The target is a WXG100 family type VII secretion target from Micromonosporaceae.

Target sequence: MTGPYLGMDPEQVRTMASQLTAGAQQVRDLASSLGAQIEATPWTGADRDQFLSDWQSYHVNSLLHVADAIDQASQKAVSNAEQQEQASA

Starting antibody Fv, numbered sequentially along each chain: VH: EVQLQESGPSLVKPSQTLSLTCSVTGDSIKNQVLNWIRKFPGNKLEYMGYILSERMIFYNPSLESRISITRDTSKNQYYLQLNSVTTEDTATYFCAREYAFFALEYWGQGTTLTVSS VL: QAVVTQESALTTSPGETVTLTCRSSTGALSGFNTINWVQEKPDHLFTGLIGGTSIRVPGVPARFSGSLIGDKAALTITGAQTEDEAIYFCALRHNSQYVFGGGTKLTVL

Predicted structure:
């Protein structure tokens, strides 16, 4: 009563991985669009300068690192699916 | 002004564990991203990994089985541990803080490690 | 994996414009697969110049600029100064890490 795979279906894993990669790209696009919105906001003075500094020194990179981590999870899932497929063959 | 300073042993024997500290002054490390980089003899740079938080750490896959990066925000310090060193780990080790879009803004002065018996 | 290639050495004179280039074996630079530039002066004095291919780190002189030229990243120094004599590394941000080039030794005579 066992299927050809001992765990998650490799093709479903590849679909999930593709969705993770697309999600990572959406996070990167968000970082870019938020940066543009901050720069375009009619806002002046020391508070804006501090907010922009915090954005540039930490927050934008935090988003981009999360996107990279999601991509790594996607790549790991594909690698595991290939190993499952080989083990089930 | 933010300053980074690496410290640790200058000599380690093969098979031992290297432990390095990056001490930061001039700002809190709580909201910083810190990278470890090493420079081999012959001017080749190798990226080792980063820490953003205790739940978000990256290791270069070539080092993944041997490396650990941690931090202590109360001491404003980051740590690098490299297990099972060989003479090929002889290098100058740097910590470097990020700025926007992964810029490596501030670097420590580096600490040179020699691995020899 | 990716190999990052730079000129090994360049020579310029004070006041001249010089361009250093950086090419990735993986081809075109896109999205946030970007080039960073760092400067190394004697005794391991590293400082970051450029991130995100074109974003100048605060405090870096305006004569330094980063750009894309075709499939290469470029660091341009407009009006080179004698203190710009250094080794310049580019680093590709790829697969959650940096891949460094071999560095370009810039001599200013």
């Amino acid at each position: 009563m066992t299927g050809p795979y001992l765990g998650m279906d490799p093709e479903q894993v590849r679909t999930m991985a593709s969705q993770l990669t697309a999600g990572a790209q959406q996070v990167r696009d968000l970082a870019s669009s938020l940066g543009a919105q901050i720069e375009a906001t009619p806002w002046t003075g020391a508070d804006r300068d501090q907010f922009l500094s915090d954005w540039q020194s930490y927050h934008v990179n935090s988003l981009l690192h999360v996107a990279d981590a999601i991509d790594q999870a996607s790549q790991k899932a594909v690698s595991n699916a290939e190993q499952q497929e080989q083990a089930s063959a | 002004e933010v300053q980074l300073q690496e410290s640790g042993p200058s000599l380690v024997k093969p098979s031992q564990t290297l432990s390095l500290t990056c001490s930061v002054t001039g700002d809190s490390i709580k909201n910083q991203v810190l990278n470890w980089i090493r420079k081999f003899p012959g001017n080749k740079l190798e990226y080792m990994g980063y820490i953003l938080s205790e739940r978000m750490i990256f290791y270069n896959p070539s080092l993944e089985s041997r490396i650990s990066i941690t931090r202590d925000t109360s001491k404003n310090q980051y740590y690098l541990q490299l297990n099972s060193v060989t003479t090929e780990d002889t290098a100058t080790y740097f910590c470097a803080r990020e700025y926007a879009f992964f810029a490596l803004e501030y670097w420590g002065q580096g600490t040179t490690l020699t691995v020899s018996s | 994996q990716a190999v990052v290639t730079q000129e090994s050495a360049l020579t310029t004179s004070p006041g001249e414009t010089v361009t250093l280039t950086c090419r990735s074996s993986t081809g075109a630079l896109s999205g946030f697969n970007t080039i960073n530039w760092v400067q190394e002066k004697p005794d391991h004095l590293f400082t970051g110049l450029i991130g995100g291919t074109s974003i100048r780190v605060p405090g870096v002189p305006a004569r330094f600029s980063g750009s894309l030229i075709g499939d290469k990243a470029a660091l341009t120094i407009t009006g080179a100064q004698t203190e710009d004599e250094a080794i310049y590394f580019c680093a590709l941000r790829h697969n959650s890490q940096y891949v460094f080039g071999g560095g370009t030794k810039l001599t200013v005579l």

All structures and binding outcomes here are computed predictions, and none is measured experimentally.

## Variant 1

With heavy p.Ala100Phe in CDR-H3, the binder is predicted to bind less avidly than the starting design, which remains the reference. The alanine rests against target Gln56, and their backbones share a hydrogen bond. A phenyl ring may be too bulky for so close an approach, but the variant has no reliable pose to confirm this.

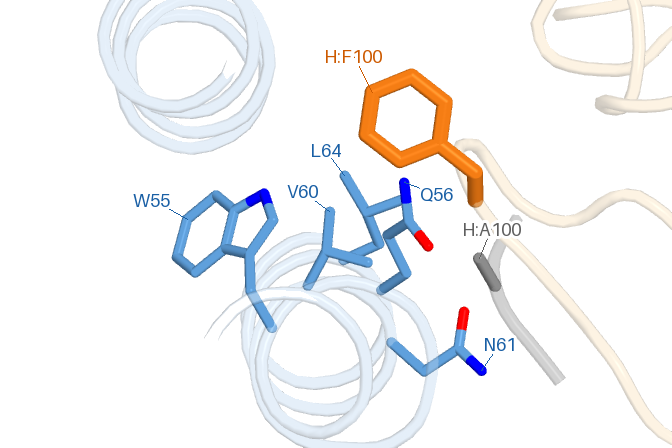
Heavy p.Ala100Phe, with the old side chain in gray, the new one in orange, and target residues including Trp55, Gln56 and Val60 in blue. In every panel, a dashed line is a polar contact in that particular model; the text counts only contacts that most of the models share.

## Variant 2

For heavy p.Leu52Met with light p.Phe32His and p.Ser96Arg, predicted binding is essentially unchanged, and the reference stands. The binder nevertheless sits differently. Heavy residue 52 moves from target His65 to Ala36, and light residue 32 from target Arg28 and Leu64 to Tyr58. Light residue 96 leaves target Asp68 and Gln72 for salt bridges with Glu39 and Asp49, whose benefit may be offset by repulsion from target Arg48.

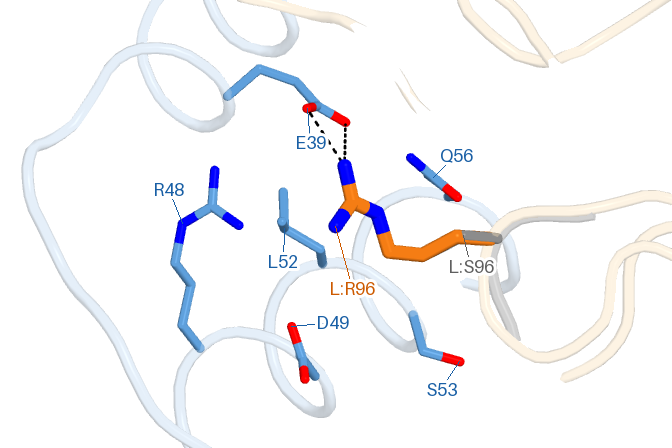
Light p.Ser96Arg near target Glu39, Arg48 and Asp49, with the old binder overlaid on the new pose.

## Variant 3

The computed consequence of heavy p.Asn31Arg, p.Val33Ile, p.Tyr99Phe and p.Phe102Leu is a loss in binding, so none is kept. In the reference, heavy Asn31 touches target Tyr58, heavy Tyr99 hydrogen-bonds to target Gln56, and heavy Val33 and Phe102 meet target His65. The variant cannot be placed with confidence, leaving the responsible substitution unknown.

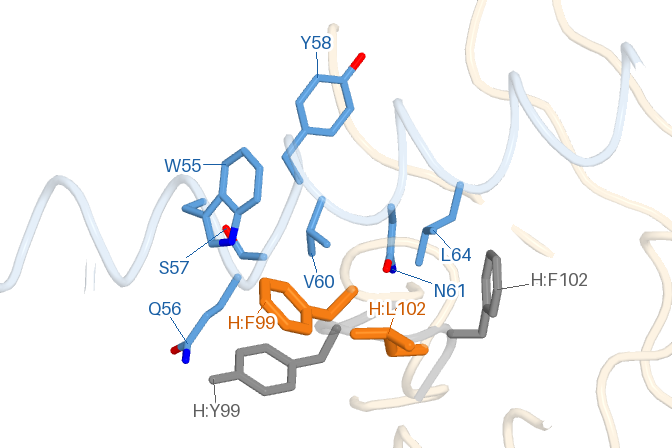
Heavy p.Tyr99Phe and p.Phe102Leu, overlaid on the reference pose near target Gln56, Asn61 and Leu64.

## Variant 4

After heavy p.Gln32Arg in CDR-H1, the binder is expected to show a large gain in affinity. The glutamine only grazes target Tyr58, whereas the arginine forms a salt bridge with target Asp54, hydrogen-bonds to Ser53 and lies against Ser57. Its reach and positive charge appear well suited to this polar, acidic stretch of helix.

Elsewhere, heavy Leu52 gains packing and a backbone hydrogen bond with target Tyr58, while heavy Val33 and Phe58 lose contact with target His65 and Gln72, respectively. This variant becomes the reference.

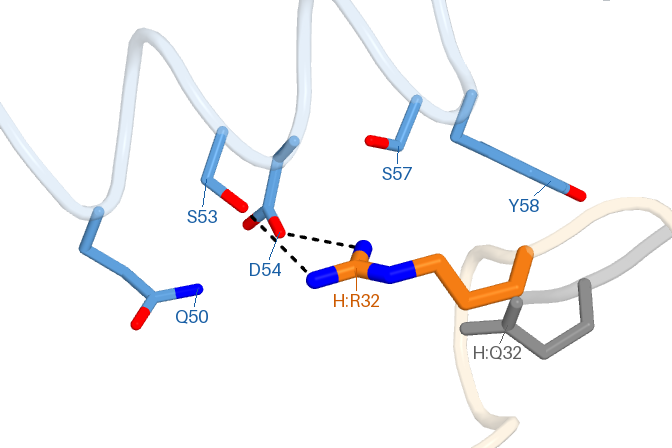
Heavy p.Gln32Arg beside target Ser53, Asp54 and Ser57.

## Variant 5

With heavy p.Asn31Leu, p.Phe101Tyr and p.Phe102Tyr plus light p.Arg93Leu, the modelled complex seems more tightly bound. Heavy Tyr102 keeps the phenylalanine's contacts and adds hydrogen bonds to target Asp68 and the backbone of Leu64. Its hydroxyl may thus compensate for the lost salt bridge between light Arg93 and target Asp68.

Heavy Leu31 touches target Asp54 as well as Tyr58, and heavy Tyr101 stays against target Val60 and Leu64 but leaves Ser32. Hydrogen bonds from heavy Tyr50 and the heavy Leu52 backbone disappear. No substitution can be credited alone, and all four pass into the new reference.

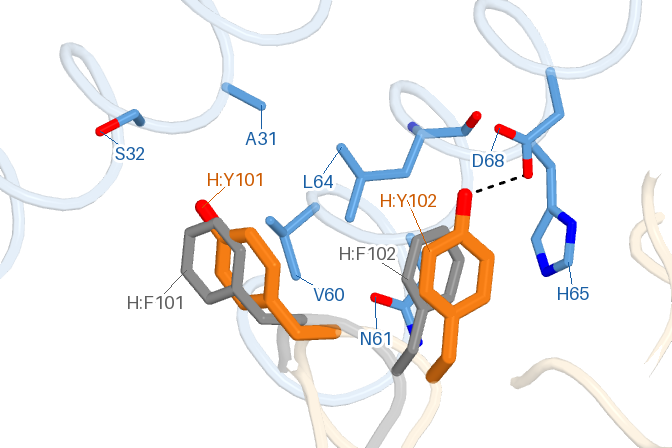
Heavy p.Phe101Tyr and p.Phe102Tyr beside target Val60, Leu64, His65 and Asp68.

## Variant 6

Heavy p.Leu31Arg, p.Arg32Gln, p.Met56Ser and p.Ile57Thr seem to diminish predicted affinity sharply and are not retained. Heavy Gln32 gives up target Ser53, Asp54 and Ser57, and heavy Arg31 touches only target Tyr58. The short heavy Ser56 loses the methionine's packing against target His65 and Val66, while heavy residue 57 has no stable contact in either form. The missing salt bridge and reduced packing are both plausible causes.

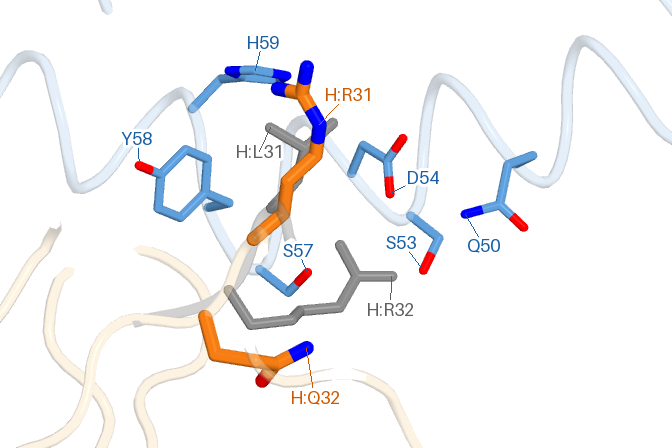
Heavy p.Leu31Arg and p.Arg32Gln beside target Ser53, Asp54 and Tyr58.

## Variant 7

With heavy p.Leu31Val, p.Tyr50Phe, p.Glu98Asp and p.Tyr101Phe, the binder is predicted to bind far less avidly, and the reference stands. Each substitution trims an interface side chain. Heavy Glu98 hydrogen-bonds to target Asn61 and His65, which a shorter aspartate might fail to reach. Without a dependable pose or separate tests, this remains conjecture.

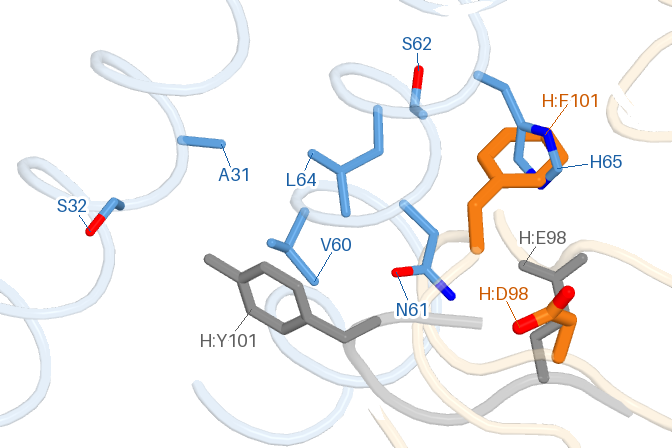
Heavy p.Tyr101Phe and p.Glu98Asp, overlaid on the reference pose near target Asn61, Leu64 and His65.

## Variant 8

For heavy p.Tyr99Phe in CDR-H3, the computed change in binding is negligible, and the reference keeps its tyrosine. Either residue lies against target Gln56 and bonds through its backbone to target Asn61, suggesting that the hydroxyl is dispensable. Light Ser96 gains a hydrogen bond to the target Asp68 backbone, while light Asn95 loses its backbone bond to target Gln72.

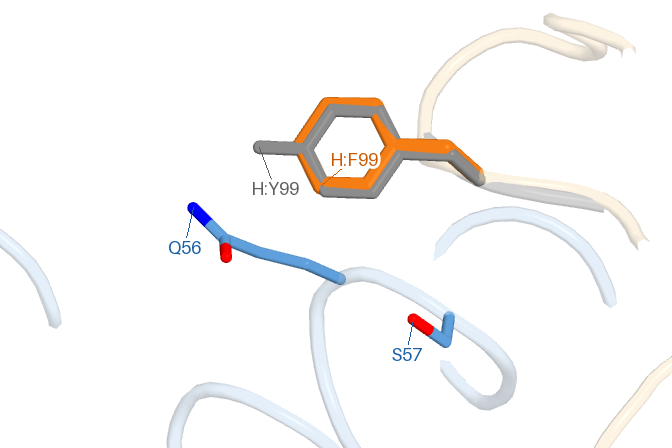
Heavy p.Tyr99Phe beside target Gln56 and Ser57.

## Variant 9

The predicted consequence of heavy p.Leu31Glu, p.Leu52Gly and p.Tyr99Arg with light p.Ser96Leu is a large loss in binding. The variant is dropped, and its uncertain pose allows only inference. Heavy Glu31 would bring a negative charge near target Asp54, and heavy Gly52 lacks the side chain that covers target Tyr58, Ser62 and His65. Light Leu96 cannot reproduce the serine's hydrogen bond to target Gln72.

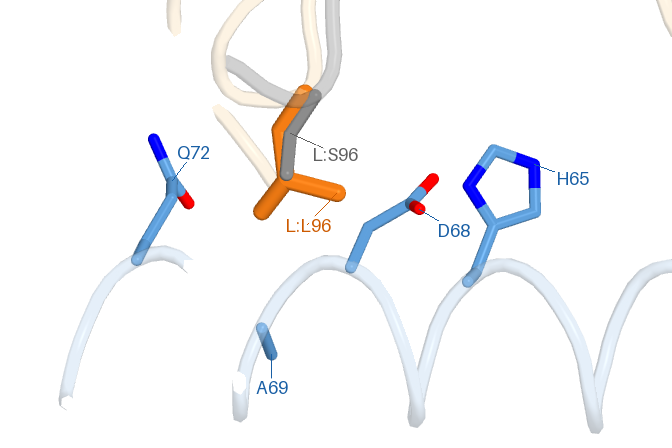
Light p.Ser96Leu, overlaid on the reference pose near target Asp68, Ala69 and Gln72.

## Variant 10

After heavy p.Leu31Tyr, p.Arg32Asn and p.Glu98Tyr, affinity is expected to fall far below that of the reference, which is retained. No trustworthy pose emerges. The variant removes both the charge that pairs with target Asp54 and the carboxylate that bonds to target Asn61 and His65, and the new rings may also crowd the interface.

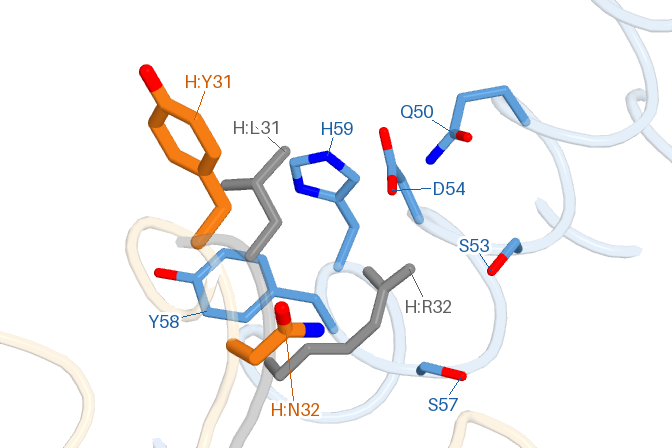
Heavy p.Leu31Tyr and p.Arg32Asn, overlaid on the reference pose near target Ser53, Asp54 and Tyr58.

## Variant 11

Heavy p.Arg32Asn alone seems to diminish computed affinity greatly and is not kept. The short, neutral asparagine merely brushes target Ser57 and Tyr58, losing the hydrogen bond to Ser53 and the salt bridge with Asp54. Light Asn95 also loses its backbone bond to target Gln72, and new hydrogen bonds from heavy Tyr50, heavy Tyr99 and light Ser96 do not compensate. Together with variant 4, this singles out heavy Arg32 as a major contributor to predicted binding.

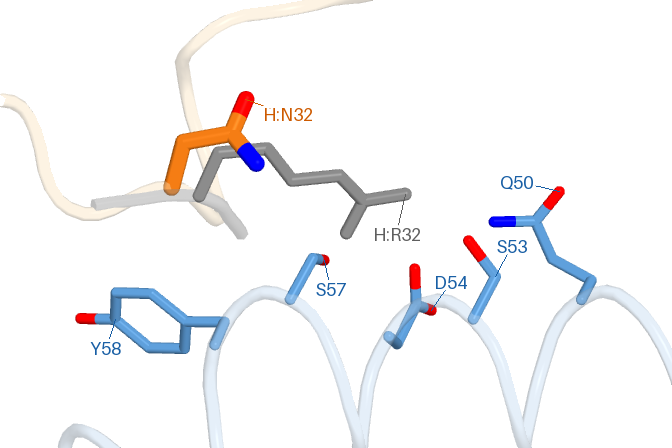
Heavy p.Arg32Asn beside target Ser53, Asp54 and Ser57.

## Variant 12

With heavy p.Val33Ile and p.Tyr102Ile plus light p.Asn95Asp and p.Ser96Gln, the modelled complex seems much more loosely bound, and the reference stands. The variant's contacts cannot be reliably assigned. Isoleucine lacks the ring and hydroxyl with which heavy Tyr102 engages target Leu64, His65 and Asp68, offering one explanation. The light substitutions could also disturb hydrogen bonds to target Gln72.

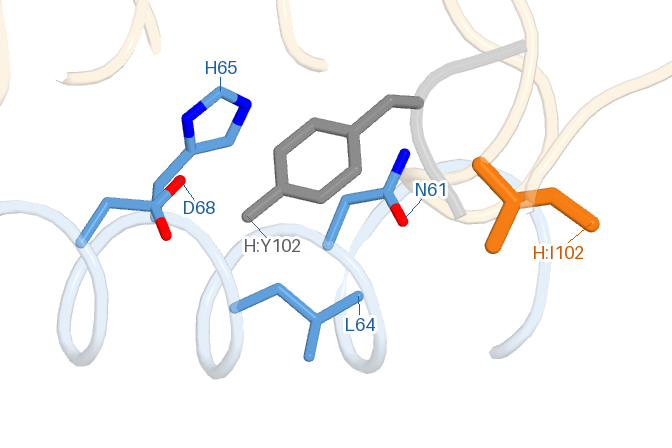
Heavy p.Tyr102Ile, overlaid on the reference pose near target Leu64, His65 and Asp68.

## Variant 13

With heavy p.Leu31Arg, p.Arg32Gln and p.Glu54Asp plus light p.Ser96Lys, the binder is predicted to bind far less avidly, so none is carried forward. Heavy Arg31 takes over the salt bridge with target Asp54, but heavy Gln32 loses the bond to target Ser53 and scarcely reaches Ser57. An adjacent charge therefore appears insufficient to replace heavy Arg32, although light Lys96 also trades a hydrogen bond with target Gln72 for simple packing. Heavy residue 54 makes no lasting contact in either form.

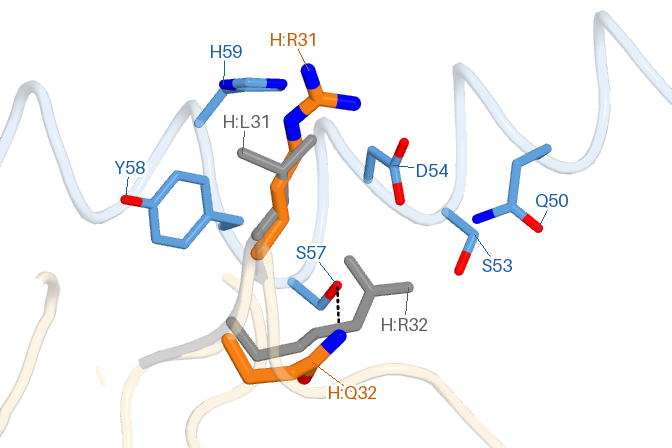
Heavy p.Leu31Arg and p.Arg32Gln beside target Ser53, Asp54, Ser57 and Tyr58.

## Variant 14

For heavy p.Lys30Thr, p.Leu31Arg and p.Met56Ser with light p.Ser96Arg, the predicted change in binding is a large decrease, and the reference stands. Heavy Lys30 has no stable contact to lose, but heavy Leu31 covers target Asp54 and Tyr58, and heavy Met56 covers target His65 and Val66. Their replacements also occur in variant 6, which casts suspicion on them, though the pose is too uncertain to establish a cause.

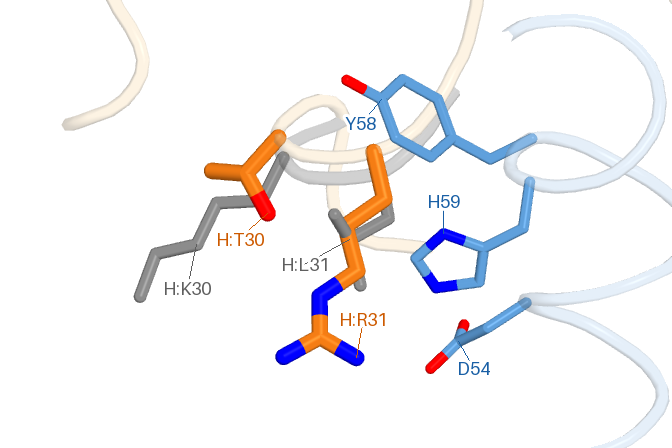
Heavy p.Leu31Arg and p.Lys30Thr, overlaid on the reference pose near target Asp54, Tyr58 and His59.

## Variant 15

After heavy p.Val33Ile and p.Leu52Ile with light p.Ser96Arg, the binder is expected to gain affinity over the reference. The larger heavy Ile33 keeps target Tyr58 and also reaches Asn61, while heavy Ile52 preserves the leucine's contacts. Light Arg96 retains the hydrogen bond to target Gln72 and now lies along Asp68, Ala69 and Gln72, although light Asn95 loses its backbone bond. Broader packing plausibly explains the gain, but the individual contributions are unresolved. All three substitutions are kept.

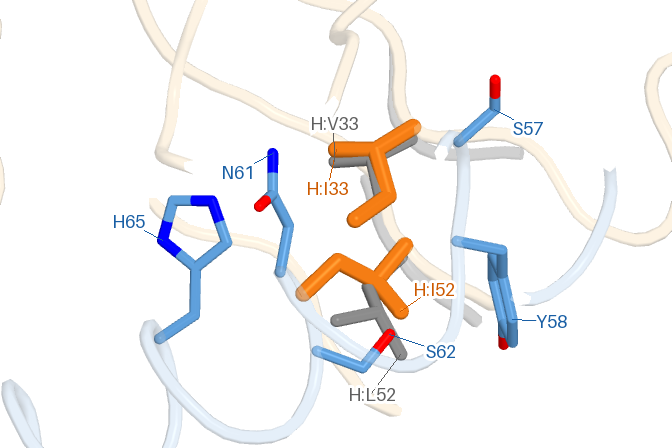
Heavy p.Leu52Ile and p.Val33Ile beside target Tyr58, Asn61, Ser62 and His65.

## Final design and target preferences

Variant 15 is the best design overall, with far stronger predicted binding than the start. It carries heavy p.Asn31Leu, p.Gln32Arg, p.Val33Ile, p.Leu52Ile, p.Phe101Tyr and p.Phe102Tyr, and light p.Arg93Leu and p.Ser96Arg.

Final sequence: VH: EVQLQESGPSLVKPSQTLSLTCSVTGDSIKLRILNWIRKFPGNKLEYMGYIISERMIFYNPSLESRISITRDTSKNQYYLQLNSVTTEDTATYFCAREYAYYALEYWGQGTTLTVSS VL: QAVVTQESALTTSPGETVTLTCRSSTGALSGFNTINWVQEKPDHLFTGLIGGTSIRVPGVPARFSGSLIGDKAALTITGAQTEDEAIYFCALLHNRQYVFGGGTKLTVL

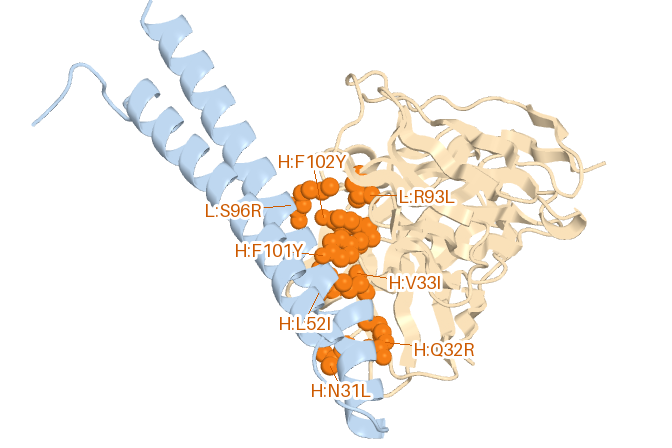
The final complex, with the target in pale blue, the binder in pale orange, and side chains that differ from the start as orange spheres.

The predictions most clearly favor arginine at heavy 32, facing target Ser53, Asp54 and Ser57. In CDR-H3, they favor the small alanine at heavy 100 and accept tyrosine or phenylalanine at heavy 99.

Less directly, combined substitutions support glutamate at heavy 98 for hydrogen bonds to target Asn61 and His65, and tyrosines at heavy 101 and 102 along target Val60, Leu64 and Asp68. They also support hydrophobic side chains at heavy 31, 33, 52 and 56 around target Tyr58 and His65. Arginine at light 96 fits beside target Asp68 and Gln72, though variants carrying it fare differently depending on the accompanying substitutions.

The predictions argue against a shorter, neutral residue at heavy 32, even with an arginine next door, and against a bulky ring at heavy 100. More tentatively, they disfavor replacing heavy Glu98, removing the ring at heavy 102, placing a charge at heavy 31, or cutting back the side chains at heavy 52 and 56.